# A minibinder at the tyrosine site of a PaaI family thioesterase

A tyrosine on a target helix lay at the heart of this site, flanked by hydrophobic side chains, with aspartates toward the edges. The target was a PaaI family thioesterase from an uncultured Psychroserpens species, and the binder was a 64-residue minibinder.

Target sequence: MKTLGAQLISITKGEVVISCTLNDTLTQQHGYFHAGVITSIADVACGYAALSTMPDGSDVLTVEFKTNFIRAAETDTIVAKGSVIKSGRTLTFCEGVVTNKAEDVIYATMQATMICLKPKL

Starting binder sequence: QLSIRKRILISLRENMLQVIGKMAKEQEKKEGKKGKKPENEFSAKELRKLAVKFAAHFERRLNQ

Folding the sequences together gives this model.
């Protein structure tokens, strides 16, 4: 079973950057990230970016996303940057990009729609 | 069986709050100085509110 090490790198208004490190020494595979991991880290980055623009006490859920897999992520660390494109009252539209550490090689891109959930009263 | 998304959230949970806490302390130092601050940065107060909101999000997702 592969171990995932995800860390928050930065958060600014409408942007969240997360790194993810893959450690697996006992169940050797090709040494690159599975598409499901890439998609999930991008979705999480977009979700927190959207949540950062929402009112206090809000929650967030993903409505939909599309992932384009550009290049195989044959590396042990990826970086996902989620960015808010437009924040409406109910829906927030985001873009995600998954890169290497230096952010000069793109592994995947994402378009995502997030919905704001109001807190219970 | 934990989904991939939940494994990512578990891994982020403790690290994220520590990082936001450090950012808030660093931001307090900047707010005590006269000078230009980037418009895209959160204030120390905003960062502390984000920590509360993010922690609640972790609890809701991990308990479903």
């Amino acid at each position: 079973m592969k171990t995932l090490g995800a860390q928050l790198i930065s958060i600014t208004k409408g942007e969240v950057v997360i790194s993810c490190t893959l450690n697996d020494t006992l169940t050797q595979q090709h040494g690159y990230f599975h598409a499901g991991v890439i998609t999930s880290i991008a979705d999480v980055a977009c979700g927190y970016a959207a949540l950062s623009t929402m009112p206090d006490g809000s929650d967030v859920l993903t409505v939909e996303f599309k992932t384009n897999f550009i290049r195989a992520a044959e590396t042990d660390t990826i970086v996902a940057k989620g960015s808010v494109i437009k924040s409406g009252r109910t829906l927030t539209f985001c873009e995600g990009v998954v890169t290497n550490k230096a952010e000069d090689v793109i592994y995947a891109t994402m378009q995502a729609t997030m919905i704001c959930l109001k807190p219970k009263l | 069986q934990l989904s991939i998304r939940k494994r990512i959230l578990i891994s982020l949970r403790e690290n994220m709050l520590q990082v936001i806490g450090k950012m808030a302390k660093e931001q307090e130092k900047k707010e005590g100085k006269k000078g230009k601050k980037p418009e895209n940065e959160f204030s120390a107060k905003e960062l502390r509110k984000l920590a509360v909101k993010f922690a609640a999000h972790f609890e809701r997702r991990l308990n479903q």

All structures and binding effects described here were computed, and experiments would be needed to confirm them.

The binder's two helices met over target Tyr48. The first ran from target Val37 past Val44 to Leu8, the connecting loop lay beside target Lys13, and the second crossed target Leu51 toward Asp59. Each variant was made from the template, meaning the best design so far.

## Variant 1: positions 49 and 60

What glycine in place of Lys49 and isoleucine in place of Arg60 did, basically, was leave predicted binding about as it was. The second helix gave up salt bridges to target Asp56 and Asp59, while binder Glu46 gained one to target Lys13, which may have compensated. The starting design remained the template.

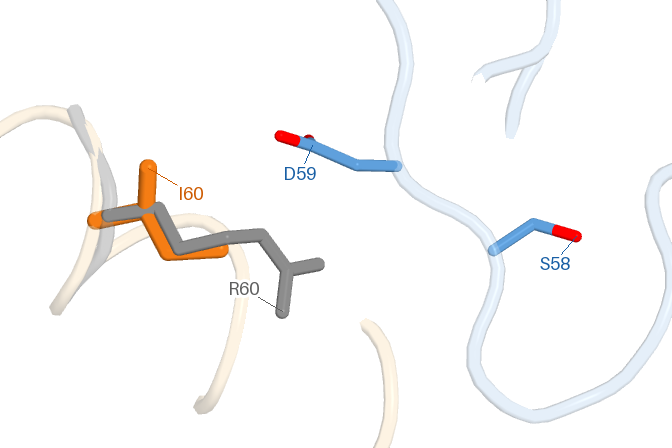
Isoleucine (orange) in place of Arg60 (gray), beside target Ser58 and Asp59 (blue). The close-ups each come from a single predicted structure, whose polar contacts are dashed; the description keeps to bonds found in a majority of the models.

## Variant 2: positions 11 and 36

Alanine in place of Ser11 with proline in place of Lys36 was worth a look, because it hardly moved predicted binding. Alanine still rested against target Ala6 but lacked the hydroxyl that had hydrogen-bonded to the backbone of target Leu4 and Ala6, suggesting those bonds were dispensable. Loop position 36 had no lasting contact either way. Neither mutation was kept.

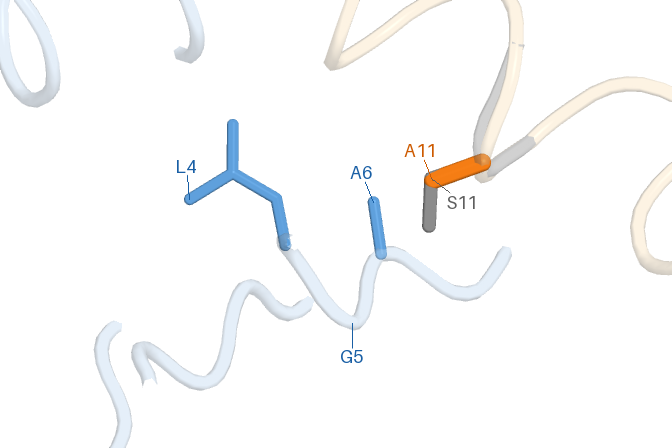
Alanine in place of Ser11, beside target Leu4, Gly5 and Ala6.

## Variant 3: positions 41, 42, 54 and 60

Grafting on tyrosines in place of Glu41, Phe54 and Arg60, plus isoleucine in place of Phe42, greatly loosened the template's predicted grip. In the loop, Phe42 had covered target Ile11, Thr12 and Lys13, whereas isoleucine only grazed Ile11. Binder Tyr54 hydrogen-bonded to the backbone of target Tyr48 but left Ser52, and the salt bridges to target Asp59 disappeared. No single cause could be separated, and the template stood.

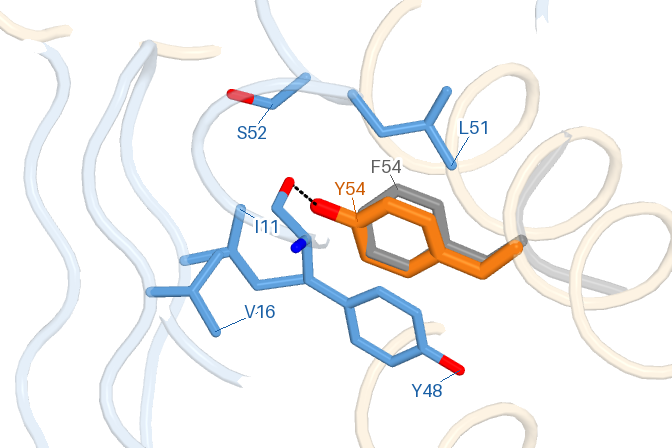
Tyrosine in place of Phe54, among target Ile11, Tyr48, Leu51 and Ser52.

## Variant 4: positions 50 and 54

With methionine in place of Leu50 and arginine in place of Phe54, the prediction placed this variant far below the template. Phe54 had sat among target Ile11, Tyr48, Leu51 and Ser52. Arginine reached only Tyr48 and Leu51, and its charge probably suited this greasy patch poorly. Position 50 also lost target Ser52, and binder Lys53 lost its hydrogen bonds to the target backbone. Both mutations were dropped.

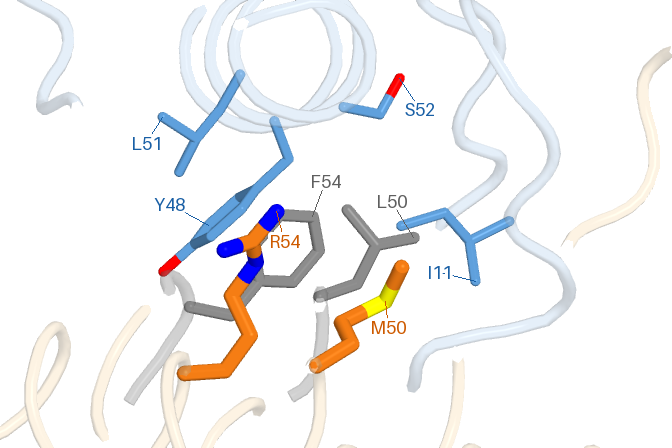
Arginine in place of Phe54 and methionine in place of Leu50, with target Ile11, Tyr48, Leu51 and Ser52.

## Variant 5: positions 4, 5, 34 and 40

Owing to proline in place of Ile4, lysine in place of Arg5, glycine in place of Lys34 and aspartate in place of Asn40, the modelled complex strengthened. The contacts did not show why. Pro4 kept target Gly36 and Val37 but lost Ser40, and Lys5 preserved the salt bridge to target Asp43 and the contact with Val44. In the loop, Gly34 made no stable contact, and Asp40 retained a backbone hydrogen bond to target Lys13. Proline often suits a helix's first turn and may have steadied this one. This variant became the template.

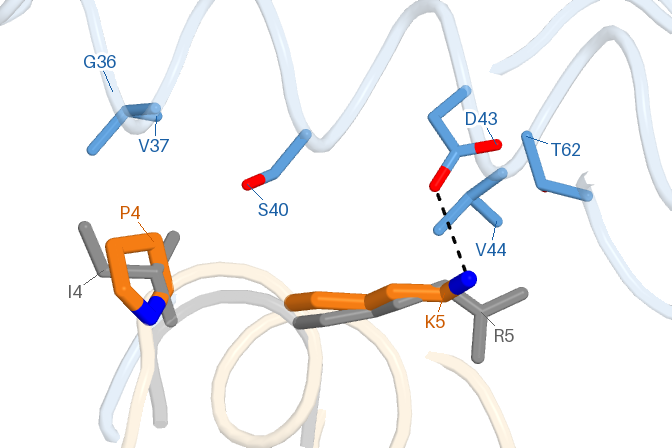
Proline in place of Ile4 and lysine in place of Arg5, near target Gly36, Val37, Asp43 and Val44.

## Variant 6: positions 4, 12, 40 and 41

The predicted outcome for aspartate in place of Pro4, glutamine in place of Leu12, asparagine in place of Asp40 and valine in place of Glu41, against the template, was a wash. Position 4 left the target, position 12 let go of target Ala6, Gln7 and Ile18, and binder Lys5 lost its salt bridge. The binder also shifted, bringing its Phe42 to target Ser52 and its Leu50 to target Ile11, perhaps offsetting those losses. Nothing was carried forward.

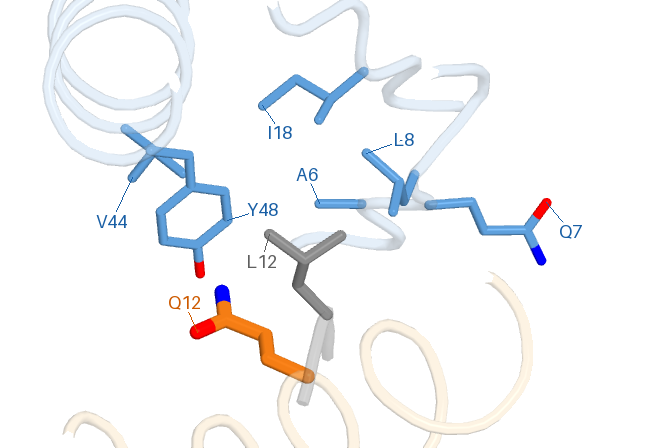
Glutamine in place of Leu12, with target Ala6, Gln7, Ile18 and Tyr48.

## Variant 7: positions 5 to 8

What serine in place of Lys5, glutamine in place of Lys6, glutamate in place of Arg7 and leucine in place of Ile8 did was reduce predicted binding. The short serine hydrogen-bonded to target Ser40 but reached neither Asp43 nor Val44. The new leucine kept isoleucine's contacts and added target Leu4. Stripping positive charge from a helix near target Asp43 may have contributed. The template was retained.

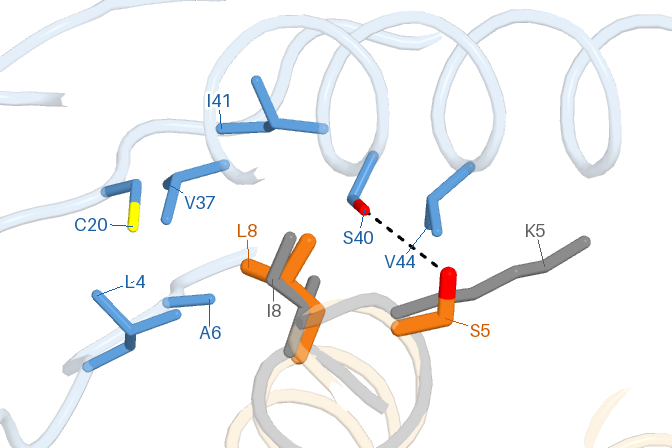
Leucine in place of Ile8 and serine in place of Lys5, near target Leu4, Ser40, Ile41 and Val44.

## Variant 8: positions 19 and 39

Threonine in place of Val19 with proline in place of Glu39 was worth a look, because it improved predicted binding. Threonine, similar to valine in shape, still leaned on target Leu8, and position 39 still only brushed target Lys13, so the contacts left the gain unexplained. Proline may have stiffened the loop, though its effect was not isolated. Both mutations entered the template.

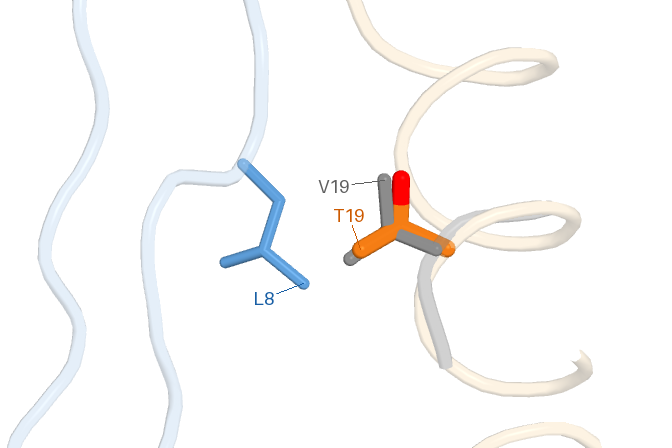
Threonine in place of Val19, beside target Leu8.

## Variant 9: positions 42 and 49

Grafting leucine in place of Phe42 and asparagine in place of Lys49 onto the template loosened its predicted grip. Leucine still met target Ile11, Thr12 and Lys13, while the salt bridge to target Asp56 became a hydrogen bond. Since variant 1 had tolerated losing that bridge, removal of the broad aromatic face at position 42 seemed the likelier cause. The pair was set aside.

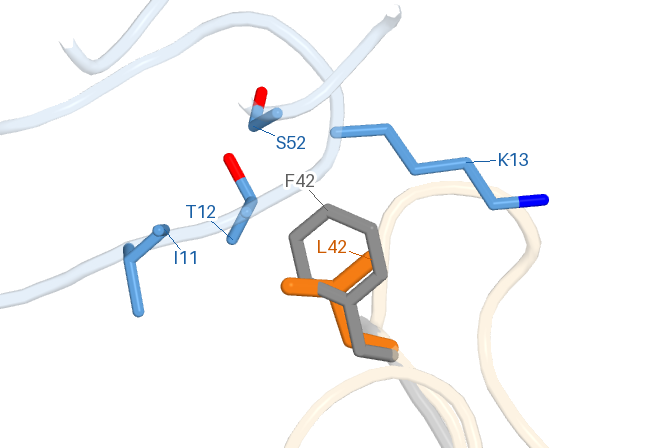
Leucine in place of Phe42, with target Ile11, Thr12, Lys13 and Ser52.

## Variant 10: positions 5, 9, 23 and 53

Tyrosine in place of Lys5, isoleucines in place of Leu9 and Met23, and tryptophan in place of Lys53 put predicted binding far below the template's. Tryptophan spread over target Leu51 and the loop from Met54 to Ser58, but gave up lysine's hydrogen bonds for one to the Ser58 backbone. The first helix lost its salt bridge to target Asp43, its packing against Tyr48 and most of its hold on Ile11. A wider footprint at one position apparently could not compensate, and the template stayed.

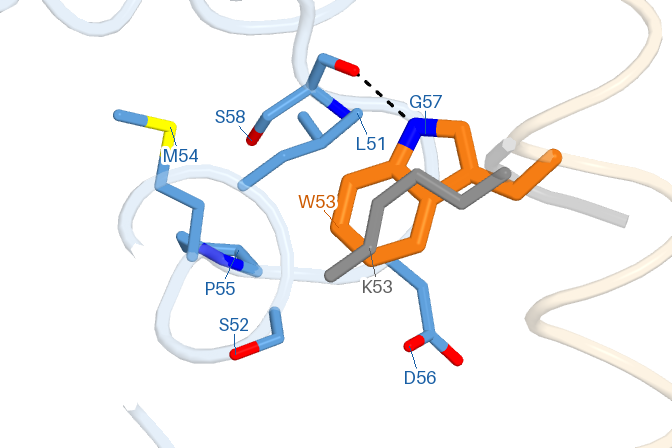
Tryptophan in place of Lys53, beside target Leu51 and Met54 through Ser58.

## Variant 11: positions 4, 53, 58 and 60

Owing to alanines in place of Pro4 and Arg60, glutamate in place of Lys53 and isoleucine in place of Phe58, the modelled complex weakened. Lys53 had donated hydrogen bonds to the backbone of target Leu51 and Met54. Glutamate bonded to target Gly57 instead and sat near Asp56, where repulsion was plausible. Ile58 still met target Tyr48, but the alanines lost target Gly36 and Asp59, so the cost may have been shared. None was adopted.

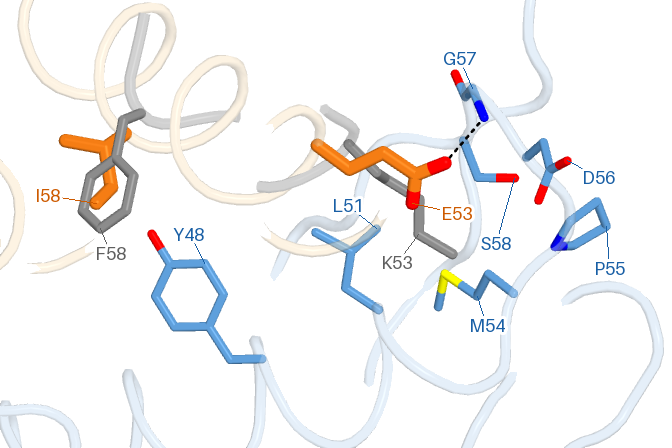
Glutamate in place of Lys53 and isoleucine in place of Phe58, with target Tyr48, Leu51, Asp56 and Gly57.

## Variant 12: positions 5 and 39

The predicted outcome for methionine in place of Lys5 and serine in place of Pro39, compared with the template, was a large loss. Methionine lay against target Ser40, Asp43 and Val44 but had no charge for a salt bridge, and binder Arg61 also lost its bridge to target Asp59. Serine, like proline, only skimmed target Lys13. Lost charge pairing and a looser loop were both possible causes. The template was unchanged.

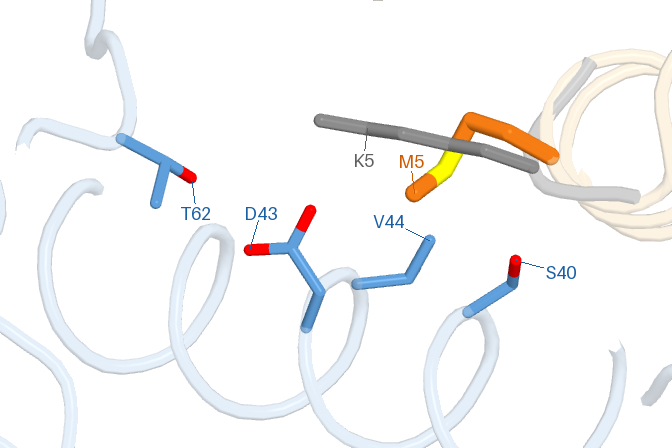
Methionine in place of Lys5, near target Ser40, Asp43 and Val44.

## Variant 13: positions 4, 8, 11 and 58

What asparagine in place of Pro4, leucine in place of Ile8, valine in place of Ser11 and tyrosine in place of Phe58 did was sharply reduce predicted binding. Asparagine kept proline's contacts, but position 8 lost target Val44 and position 58 nearly left target Tyr48. Valine could not make serine's hydrogen bonds, though alanine had managed without them. Poorer packing, or valine's branched shape within a helix, therefore seemed more relevant. All four were discarded.

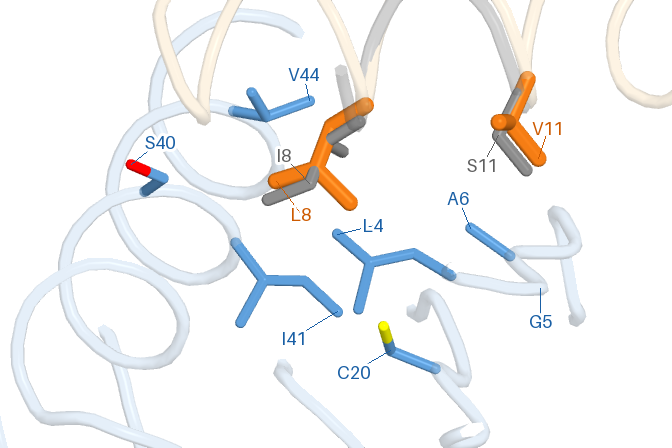
Leucine in place of Ile8 and valine in place of Ser11, with target Gly5, Ala6, Ile41 and Val44.

## Variant 14: positions 12, 20, 42 and 54

Tyrosine in place of Leu12, methionines in place of Ile20 and Phe42, and threonine in place of Phe54 were worth a look, because together they severely impaired predicted binding. The small threonine retained only target Tyr48, giving up Ile11, Leu51 and Ser52, a likely contributor. Tyr12 exchanged target Gln7 for Val44, Met20 scarcely reached target Leu8, and Met42 kept phenylalanine's partners. The template stood.

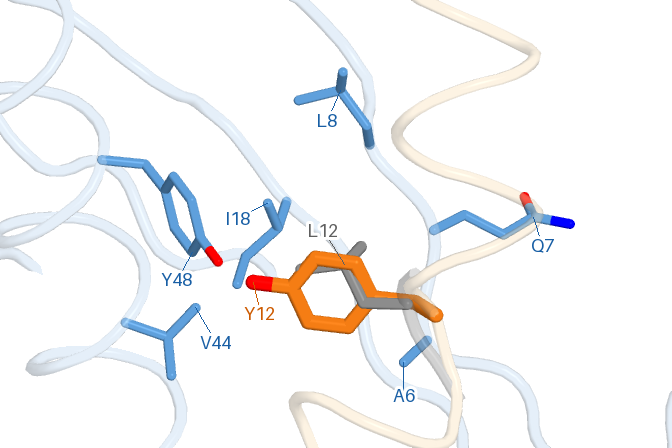
Tyrosine in place of Leu12, among target Ala6, Gln7, Ile18 and Val44.

## Variant 15: positions 5, 11, 23 and 39

Grafting on glutamine in place of Lys5, alanine in place of Ser11, arginine in place of Met23 and glutamate in place of Pro39 left the template's predicted grip about the same. The salt bridge to target Asp43 and serine's hydrogen bonds vanished, and position 23 eased off target Ile11, while binder Arg61 gained a hydrogen bond to the backbone of target Val60. The contacts hardly explained this tolerance, which suggested that neither Lys5 nor Pro39 was indispensable. The mutations were not kept.

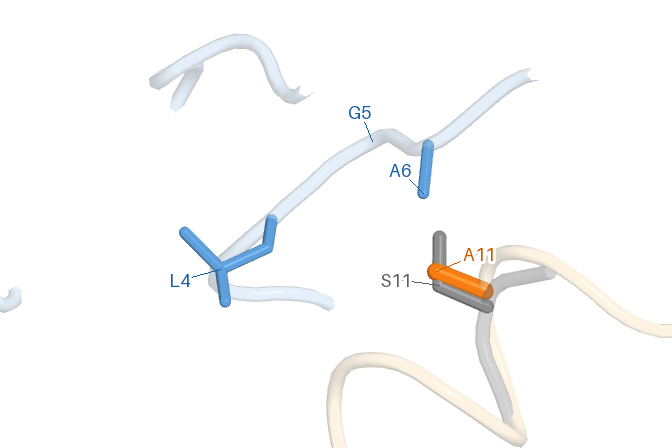
Alanine in place of Ser11, alongside target Leu4, Gly5 and Ala6.

## Variant 16: positions 4 and 5

With isoleucine in place of Pro4 and arginine in place of Lys5, the prediction placed this variant below the template. Isoleucine still met target Gly36 and Val37, while arginine bridged to target Asp43 but lacked lysine's contact with Val44. Because this restored two starting residues, it suggested that the pair had contributed to the gain in variant 5, without showing which mattered more. Pro4 and Lys5 stayed.

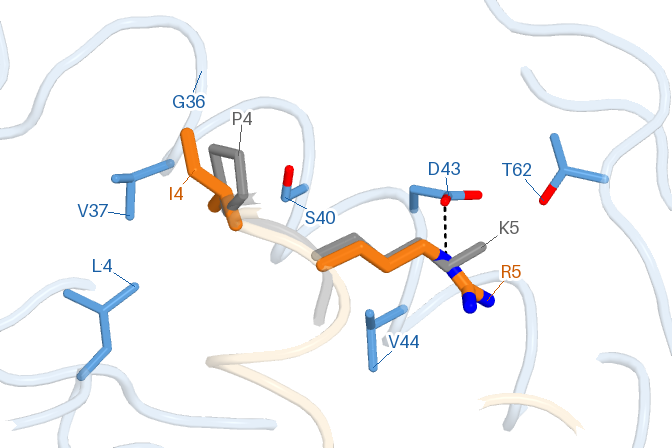
Isoleucine in place of Pro4 and arginine in place of Lys5, near target Gly36, Val37, Asp43 and Val44.

## Variant 17: positions 7 and 15

With isoleucine in place of Arg7 and glutamine in place of Asn15, the modelled complex held about as before. Isoleucine settled against target Leu4, which arginine had only grazed. Glutamine, a longer amide, reproduced asparagine's contact with target Gln7 and its hydrogen bond to the backbone of target Leu8, so either amide appeared to fit. Neither mutation was carried forward.

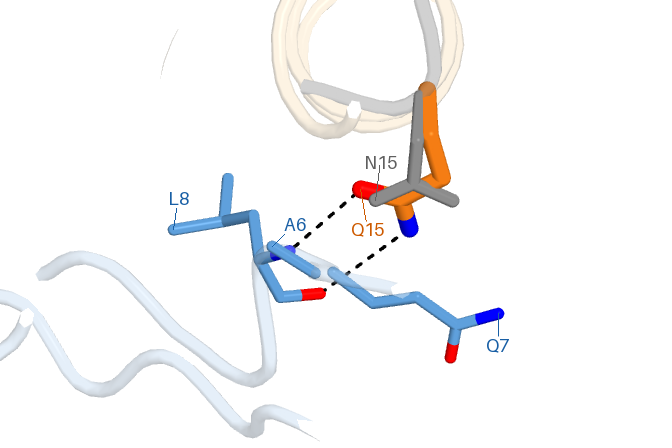
Glutamine in place of Asn15, beside target Ala6, Gln7 and Leu8.

## Variant 18: positions 39 and 57

The predicted outcome for leucine in place of Pro39 and tyrosine in place of His57, relative to the template, was a loss. Tyrosine preserved the ring contacts with target Tyr48, Leu51 and Val60 but lacked histidine's hydrogen bond to Asp59. Position 39 remained at the fringe of target Lys13. The missing bond or a more flexible loop could have been responsible, and the template was retained.

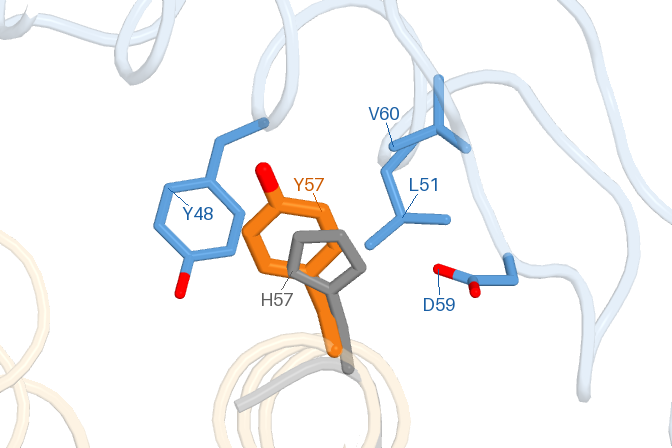
Tyrosine in place of His57, among target Tyr48, Leu51, Asp59 and Val60.

## The resulting design and the target's preferences

The best design was variant 8, predicted to bind far better than the start, with a confidently modelled interface. It carried Pro4, Lys5, Gly34 and Asp40 from variant 5, plus Thr19 and Pro39.

Final binder sequence: QLSPKKRILISLRENMLQTIGKMAKEQEKKEGKGGKKPPDEFSAKELRKLAVKFAAHFERRLNQ

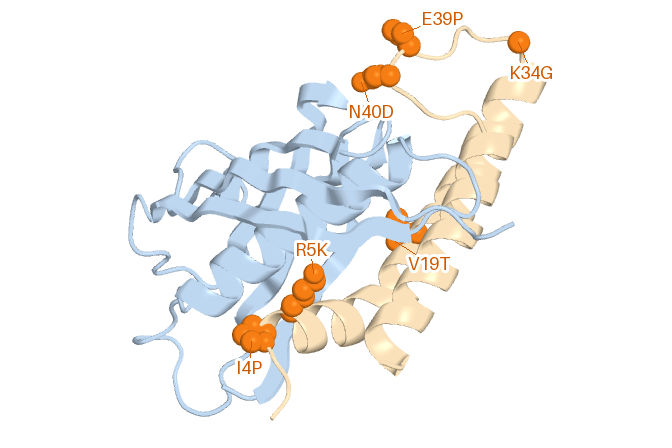
The final complex, with the target pale blue, the binder pale orange and side chains that differ from the start as orange spheres.

The predictions favored a hydrophobic center, with binder Phe54 among target Ile11, Tyr48 and Leu51, and binder Phe42 over target Ile11 to Lys13. Every variant replacing either phenylalanine fared worse, and far worse when Phe54 went, although other mutations always came along. Binder Ile8, Leu9, Met16 and Phe58 completed the nonpolar cover of target Val44 and Tyr48.

Around that center, the predictions favored binder Pro4 with Lys5 near target Val37 and Asp43, a hydrogen-bond donor such as binder Lys53 toward the target backbone, and binder His57 facing target Asp59. Binder Thr19 and Pro39 were favored as a pair, despite adding no contacts. The hydrogen bonds of binder Ser11 and the salt bridges of binder Lys49 and Arg60 appeared negotiable.

On the evidence of these combined mutations, the predictions argued against charged, small or hydroxyl-bearing residues at binder position 54, nonaromatic residues at 42, and negative charge near target Asp56.